Improving a minibinder against beta-lactamase

The target was a beta-lactamase with this sequence: MKPFMHSFIFSFILIIFTTTTLFANELNQKIEEIFSKADTNATFVLYDMQKQKLIIHNQARAQKRYTPASTFKIANSLIGLETKAVKNIDEQIPYLGPENPFIASWKEDMGLRKAIAISNVPIYQELARRIGLKRMKHYLKIFEYGNADTGAIIDRFWLDGPIEISALEQVEFLKKLVKEELPISKEAQRDVKQILLFESADDYKLYAKTGWQNAPDSGIGWFVGWIENAEGSYIFALNIDMKGANDAPKRISLTKDCLFALGLLKDL

The starting design was an 83-residue minibinder: KTLEEYLEELEEKLMEIAKEEGIPENQAEFGVMAFFESYVFPEIEELIKGGEYSEEKMEKLMKKFAEEFKKWVKENREYIKVF

The predicted pose of the binder on its target:
């Protein structure tokens, strides 16, 4: 068997920087060019909050629902804080996962701030158990979160179903969060926005969450969030087909390429 | 035998173990990669930094990793599907 990780082992460190300048029509063509070279099927949705306009690559896919995977940590955090299943974003939640965790750094009691940063699934499974299925169903319905279908199993439904959500629905959900218009306390919404800070620079802040659902046939990779700059807020959602770990960086790089082509990131 | 050859042989062995445990190939690839990142690479790096790298120690580590992976993949079956 040919080692599938050969390029993974050799590609341990690589850094590349590019800069481009675009016109309005060329921005749309540039986005399509980005995805034509991406070597994966994808959708990208961006909502300009000031102009109230959508930009969509692959509109048919933007409407298709997929398992949210770890992007569900956004909703899980909101509901956990609203229901007081956790007192605040730094309250320690006990680690109750395997003795030898899937990711070594997961094996520690931690609050939501740290847990979301390292995508700690066992911590968020315990949060979901504290919330309970009845309250989880209630809040997902009032959030209008995708199909809002948890099924019967409180600590797995975002992993392999039945809950599903589209890129367009992610953007609509995140729009309400950014505006603090979800029907829960404003404090819970502000707290979750705080812990979603992904990257910060002098001229922008990027808030985001990754996800990866690794189905037997083909997986789905997510990157969802918003960027804030001097001109305003821009909500985005990307999903791609994931054939293996070599596709995982594409979730972030393809999103950043699109944000750069739209003039929303500078000097990357 | 080189470090790269040890790692390639280990990868093949771990993929075989995952197959024996009934894990689909794409999930097994993800699981093996996660195990390398969390357990294999750090321990080998410590061995090298401590000046203790030898063929004898690598052979012992390869057997240890295979045994640990078999337990780990069973314990982490549900996490292989999600990240």

The site included a target loop running through Pro98, Asn100, Pro101 and Phe102, which offered nonpolar rings and exposed backbone. Nearby lay Ser70, Trp106 and Trp212, along with Arg156, Leu159 and a loop from Asn214 to Pro216. The binder met this surface mainly with its second and third helices and its C-terminal tail. All structures and binding effects described here came from computation, and none was measured. Each mutant was compared with the parent sequence, meaning the best design up to that point.

The first mutant, E4K with L7Y, scored about level with the parent sequence and was not kept. Both positions lay in the binder's first helix and had no lasting contact with the target before or after, which probably explains why a charge reversal and a new aromatic ring mattered so little.

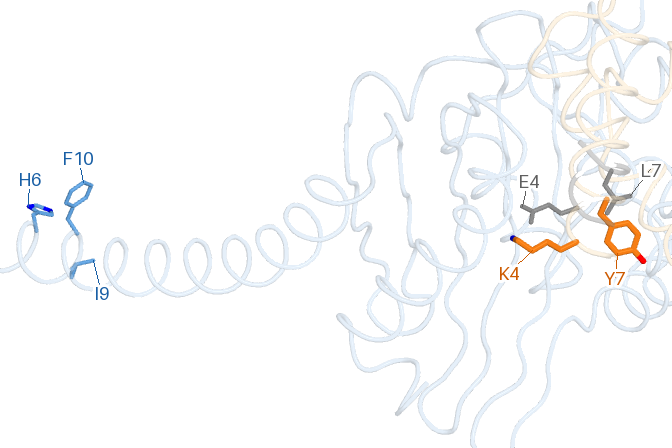
E4K and L7Y are shown with the old side chains in gray, the new ones in orange, and target His6, Ile9 and Phe10 in blue. Each close-up shows one of several predicted models, with close polar atoms joined by dashes; the text goes by what most predictions agree on, which may be fewer bonds.

Combining E11N, Q27E and E75K gave a mutant predicted to bind more weakly. Binder Gln27 had rested against target Asn214 and hydrogen-bonded to its backbone, while binder Glu75 only grazed the target and Glu11 stayed clear. The mutant could not be placed reliably on the target, so the cause remained open.

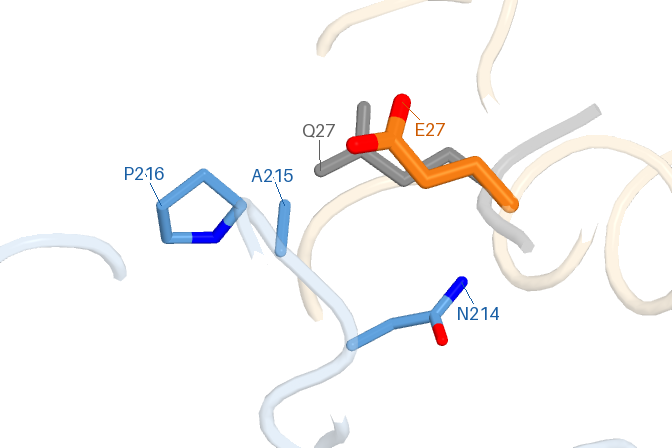
Q27E is shown beside target Asn214, Ala215 and Pro216.

The mutant carrying Y39F, I80Q and F83I scored far below the parent sequence. Binder Tyr39 had hydrogen-bonded to the backbone of target Pro101, Ile80 had leaned on target Phe102, and the terminal Phe83 had nestled among target Phe102, Ile103 and Trp106. No dependable structure emerged. The missing hydroxyl, the long polar side chain in a nonpolar contact and the loss of the terminal ring could each have contributed.

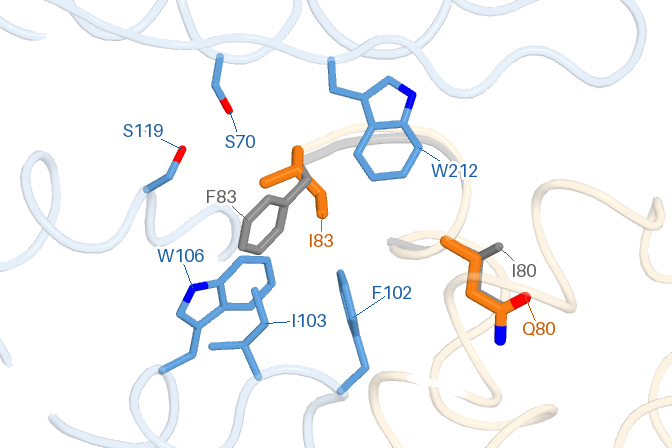
F83I and I80Q appear with target Ser70, Phe102, Ile103, Trp106 and Trp212.

With E29I and K81R, the design was predicted to bind worse. Binder Glu29 had no regular partner, and Lys81 held target Asn214 through a backbone-to-backbone hydrogen bond, which arginine could in principle also make. The old contacts did not explain the decline, and the new arrangement was uncertain.

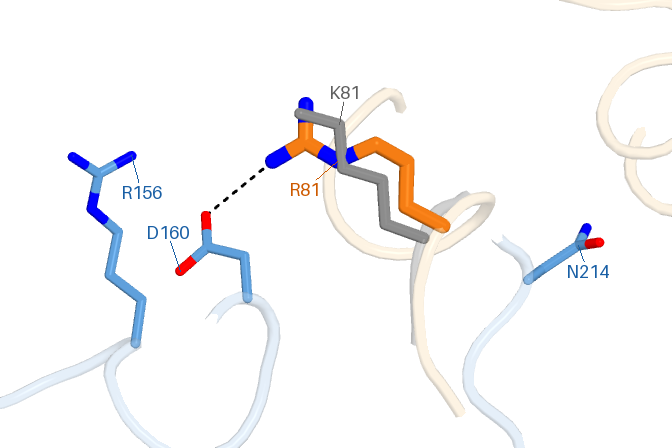
K81R is drawn with target Arg156, Asp160 and Asn214.

P24M, M33V and V82F together scored below the parent sequence. All three positions had made nonpolar contacts: binder Pro24 with target Pro216, binder Met33 with target Ala245, and binder Val82 with target Ala69 and Leu159. Valine is shorter than methionine and less suited to a helix, and phenylalanine may have crowded the tail, but there was no trustworthy model in which to check either idea.

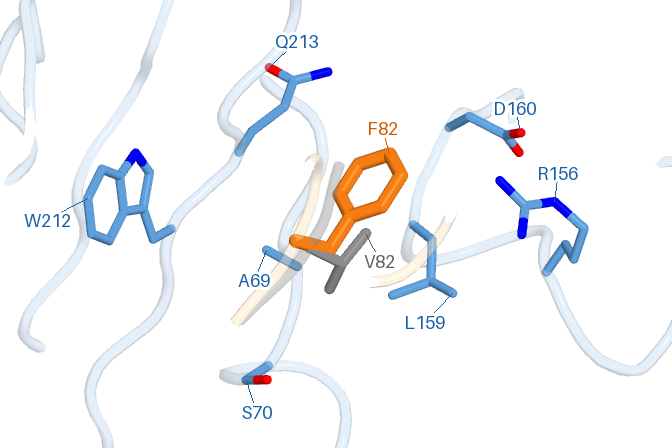
V82F is shown among target Ala69, Ser70, Leu159, Trp212 and Gln213.

The pairing of E29Y and W72V left predicted binding about unchanged, and the parent sequence stayed. Binder Val72 still touched target Phe102 but lacked the tryptophan's contact with target Asn100 and its hydrogen bond to the Pro101 backbone. Some other contacts also disappeared. In possible compensation, binder Tyr29 reached target Ala245, binder Val73 met Phe102, and binder Glu75 hydrogen-bonded to Asn100.

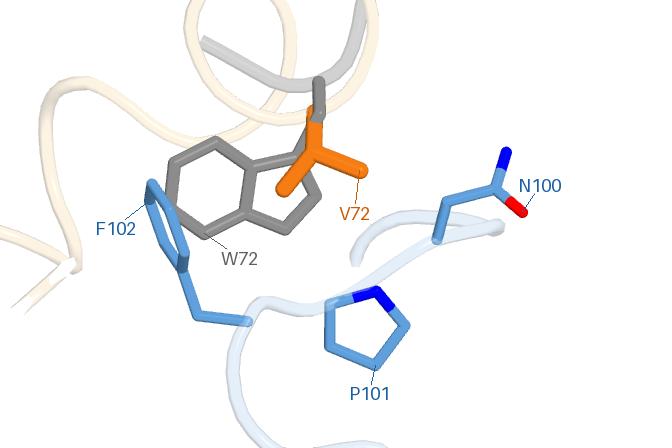
W72V appears beside target Asn100, Pro101 and Phe102.

A mutant with E21R, I23D and I80T scored much like the parent sequence and was set aside. Binder positions 21 and 23 remained off the interface. Thr80 preserved the isoleucine's packing against target Phe102, and its backbone gained a hydrogen bond to target Asn214. Other backbone bonds formed too, but binder Tyr79 lost its bond to target Gln125, so the changes may have cancelled out.

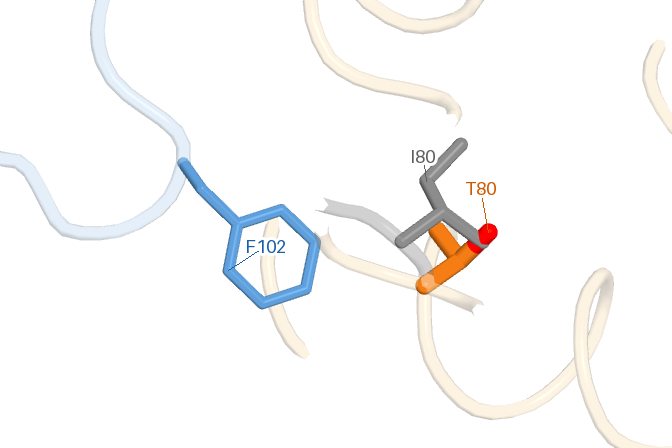
I80T is shown with target Phe102.

A34D with F83V was predicted to bind far more weakly. Binder Ala34 had sat against target Phe102, where an aspartate would probably bury a charge beside a nonpolar ring. Valine at position 83 was unlikely to span the surface that phenylalanine had covered. The binding mode was unresolved, and although both mutants lacking Phe83 fared very poorly, neither changed it alone.

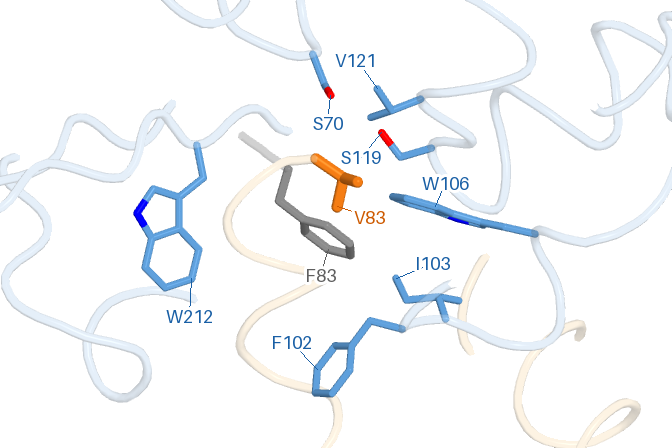
F83V is drawn among target Ser70, Phe102, Ile103, Trp106 and Trp212.

Introducing E11I and N26R made no appreciable difference to predicted binding, and neither was retained. Binder position 11 stayed away from the target. In the second helix, Arg26 kept the asparagine's hydrogen bonds to target Asn214 and Ala215, added bonds to the backbone of Pro216 and Met242, and lay against Ser218 and Lys243. The cost of desolvating and immobilizing a long, charged side chain may have offset those additions.

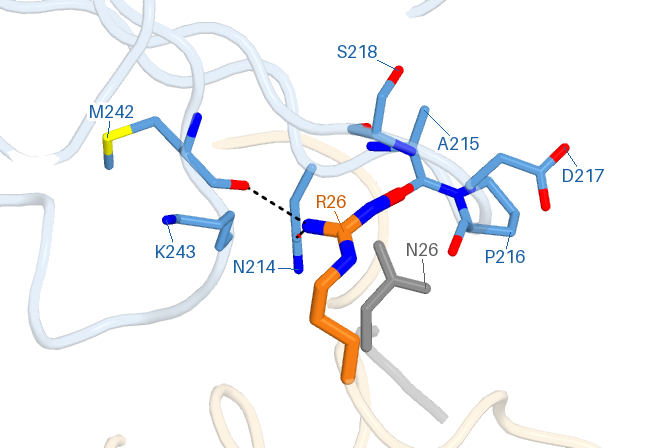
N26R appears with target Asn214, Ala215, Pro216, Ser218, Met242 and Lys243.

E29M and S38I produced a mutant predicted to bind worse. Binder Glu29 had no consistent contact, but Ser38, further along the second helix, had touched target Ala104 and hydrogen-bonded to its backbone. Isoleucine has no hydroxyl for that bond and takes more room. This was a plausible cause, though the mutant's placement was too uncertain to confirm it.

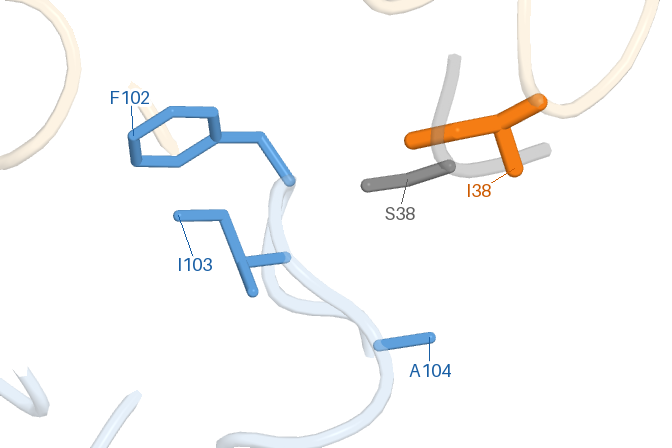
S38I is shown beside target Phe102, Ile103 and Ala104.

The N26H and V82A mutant scored above the parent sequence and replaced it. Binder His26 gave up the asparagine's hydrogen bond to target Asn214, but bonded to the backbone of Ala215 and Pro216 while lying against the proline. In the tail, Ala82 kept contact with target Leu159 and traded Ala69 for Gln213. Binder Glu75 also gained hydrogen bonds to target Asn100. A compact polar ring may suit the Pro216 loop, and a smaller side chain may let the tail settle, but the two effects were not separated.

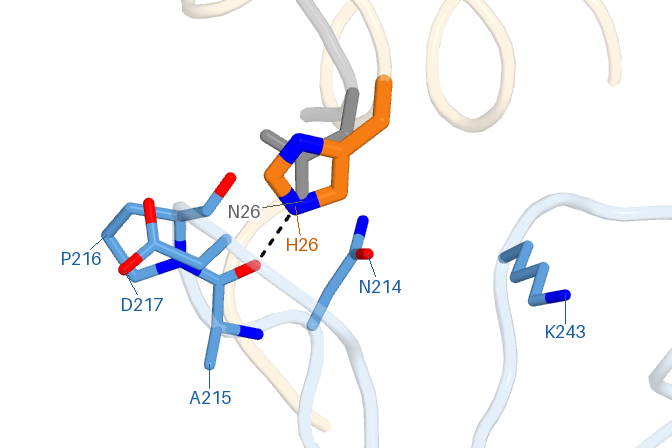
N26H is drawn with target Asn214, Ala215, Pro216, Asp217 and Lys243.

Adding Q27E, F30M and W72Y gave a design predicted to bind more tightly, and all three substitutions were carried forward. Binder Glu27 lost the glutamine's hydrogen bond and only brushed the target's Asn214 loop. Binder Met30 lay against target Phe102 and Trp212, as the phenylalanine had. Binder Tyr72 stayed on Phe102 and hydrogen-bonded to its backbone, where the tryptophan had bonded to Pro101. Binder Phe83 gained packing against Trp212, while Glu75 and Ala82 each lost a contact. The flexible methionine and smaller ring may have fitted better around Phe102. Q27E had also appeared in a mutant that scored lower, so its own effect remained unclear.

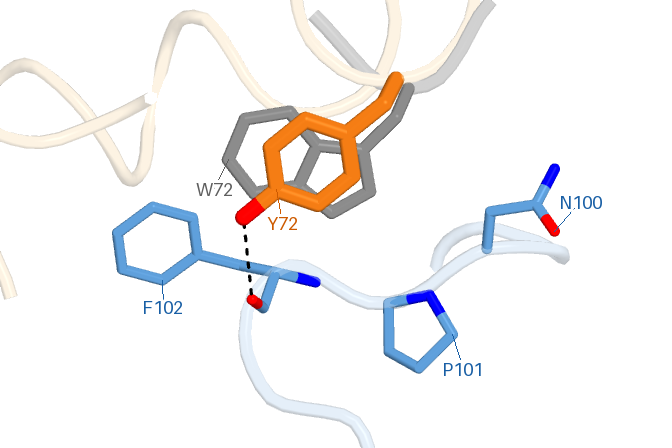
W72Y appears with target Asn100, Pro101 and Phe102.

K71E with I80T scored far above the parent sequence and took its place. Binder Lys71 had only skimmed target Asn100, and Glu71 had no lasting contact. Thr80 touched target Phe102 and made a backbone hydrogen bond to Asn214, both of which Ile80 had also done in this parent sequence. Elsewhere, binder Asn76 reached target Pro98, binder Ala82 regained Gln213, and binder Met30 left Phe102. These modest shifts did not account for so large a gain. Since I80T had earlier been part of a neutral mutant, the benefit may have come from the charge reversal at position 71 or depended on the surrounding sequence.

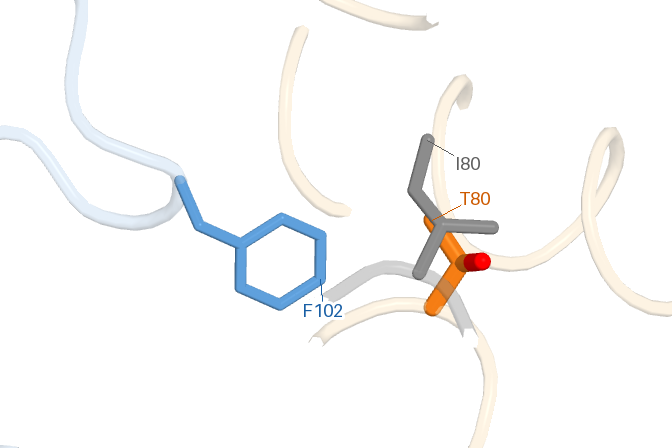
I80T is shown beside target Phe102, with the old binder laid onto the new pose.

The combination of E8D, E27R and N76D was predicted to bind far worse. Binder Glu8 had been off the interface and Glu27 at its fringe, but Asn76 had lain against target Pro98 and Phe102 and hydrogen-bonded to the backbone of Asn100 and Phe102. Aspartate has nearly the same shape but replaces the amide's hydrogen-bond donor with a charged oxygen. That made N76D the likeliest cause, although without a reliable structure the other substitutions could not be excluded.

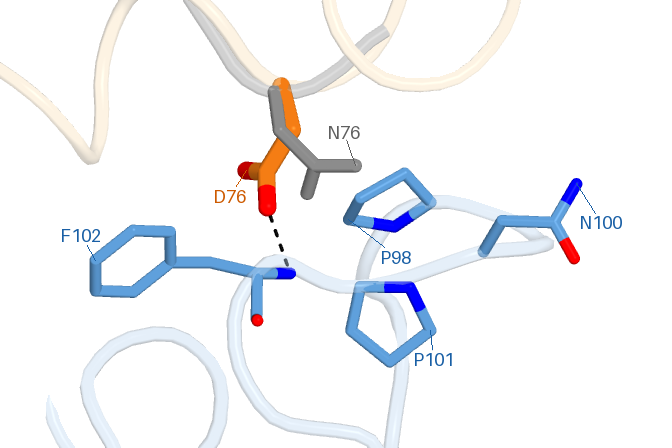
N76D is drawn among target Pro98, Asn100, Pro101 and Phe102.

A mutant bearing M15F and E78F scored below the parent sequence. Binder position 15 had no regular contact with either side chain. Binder Glu78 had formed a salt bridge with target Arg156 and a hydrogen bond to Gln125, whereas Phe78 simply rested against Arg156 and Leu159. Nonpolar packing was apparently a poor exchange for the charge pair and hydrogen bond.

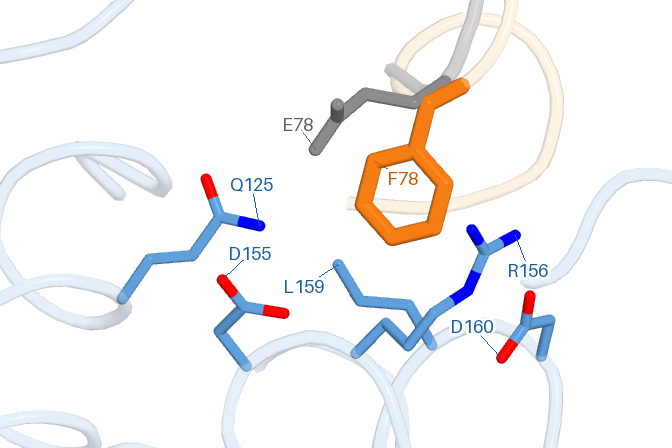
E78F is shown with target Gln125, Arg156 and Leu159.

With M30F, V32I and T80V, the binder was predicted to bind far more weakly. Binder Phe30 restored a contact with target Phe102, and position 32 stayed out of the interface. Val80 kept the backbone hydrogen bond to target Asn214 but no longer lay against Phe102. Binder Asn76 lost touch with target Pro98, although His26 and Phe83 gained contacts. Valine resembles threonine with a methyl in place of the hydroxyl, so that hydroxyl may have helped position the end of the third helix. The bulkier ring at position 30 could also have contributed.

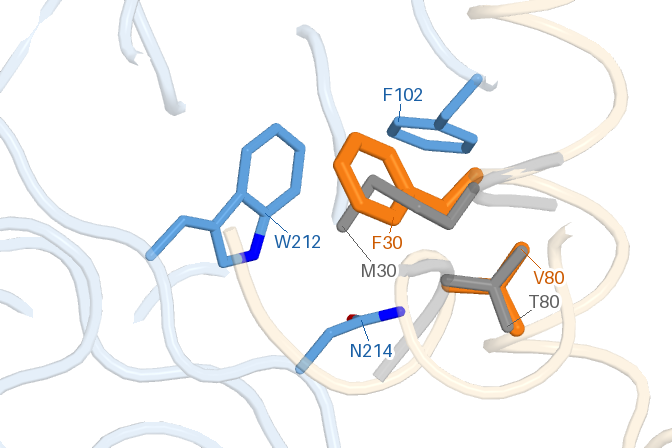
M30F and T80V appear with target Phe102, Trp212 and Asn214.

E29K and I44N scored about the same as the parent sequence and were not adopted. Both lay in the binder's second helix, and neither position held the target before or after. Binder Lys81 came near the similarly charged target Arg156, and binder Ala82 lost contact with Gln213, with little apparent consequence.

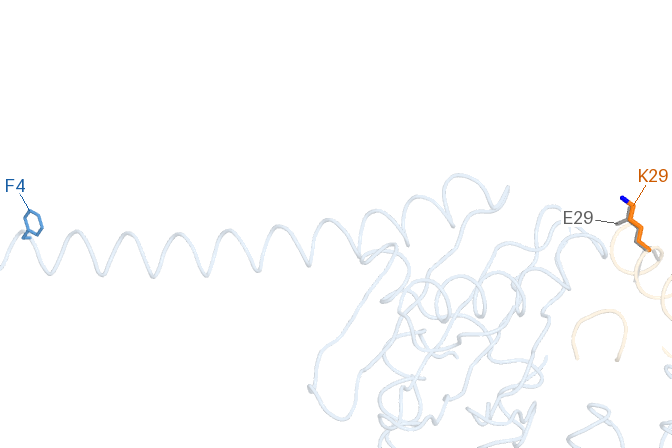
E29K is shown with target Phe4.

The best design overall carried N26H, Q27E, F30M, K71E, W72Y, I80T and V82A. It scored far above the starting design, and its interface was predicted with confidence. Its sequence was: KTLEEYLEELEEKLMEIAKEEGIPEHEAEMGVMAFFESYVFPEIEELIKGGEYSEEKMEKLMKKFAEEFKEYVKENREYTKAF

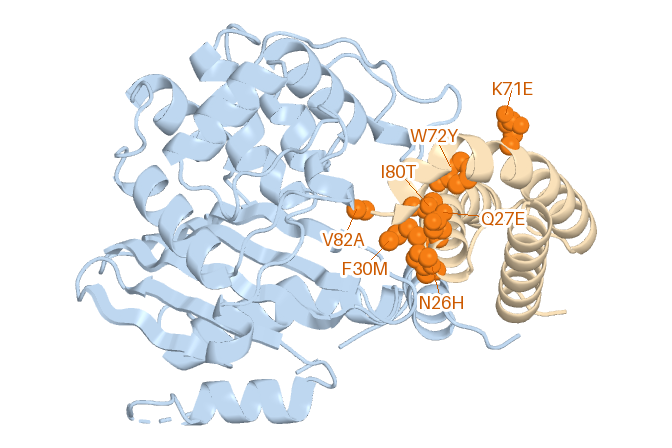
The final complex is shown with the target in pale blue, the binder in pale orange, and the side chains that differ from the start as orange spheres.

The predictions favored a binder that surrounded target Phe102, using a small Ala34, the rings of Tyr72, Tyr79 and Phe83, and the compact polar side chains of Asn76 and Thr80. Hydrogen bonds from binder Ser38, Tyr39, Tyr72 and Asn76 held the target backbone from Asn100 to Ala104. Binder methionines at 30 and 33 covered target Trp212, histidine at 26 lay along the Asn214 loop, glutamate at 78 paired with Arg156, and alanine at 82 fitted beside Leu159 and Gln213. Because substitutions always came in groups, these individual preferences were inferences. Mutants scored lower when they included a charge at 34 or 76, a bulky ring at 78 or 82, glutamine or valine at 80, no hydroxyl at 38 or 39, or an aliphatic side chain in place of the terminal Phe83.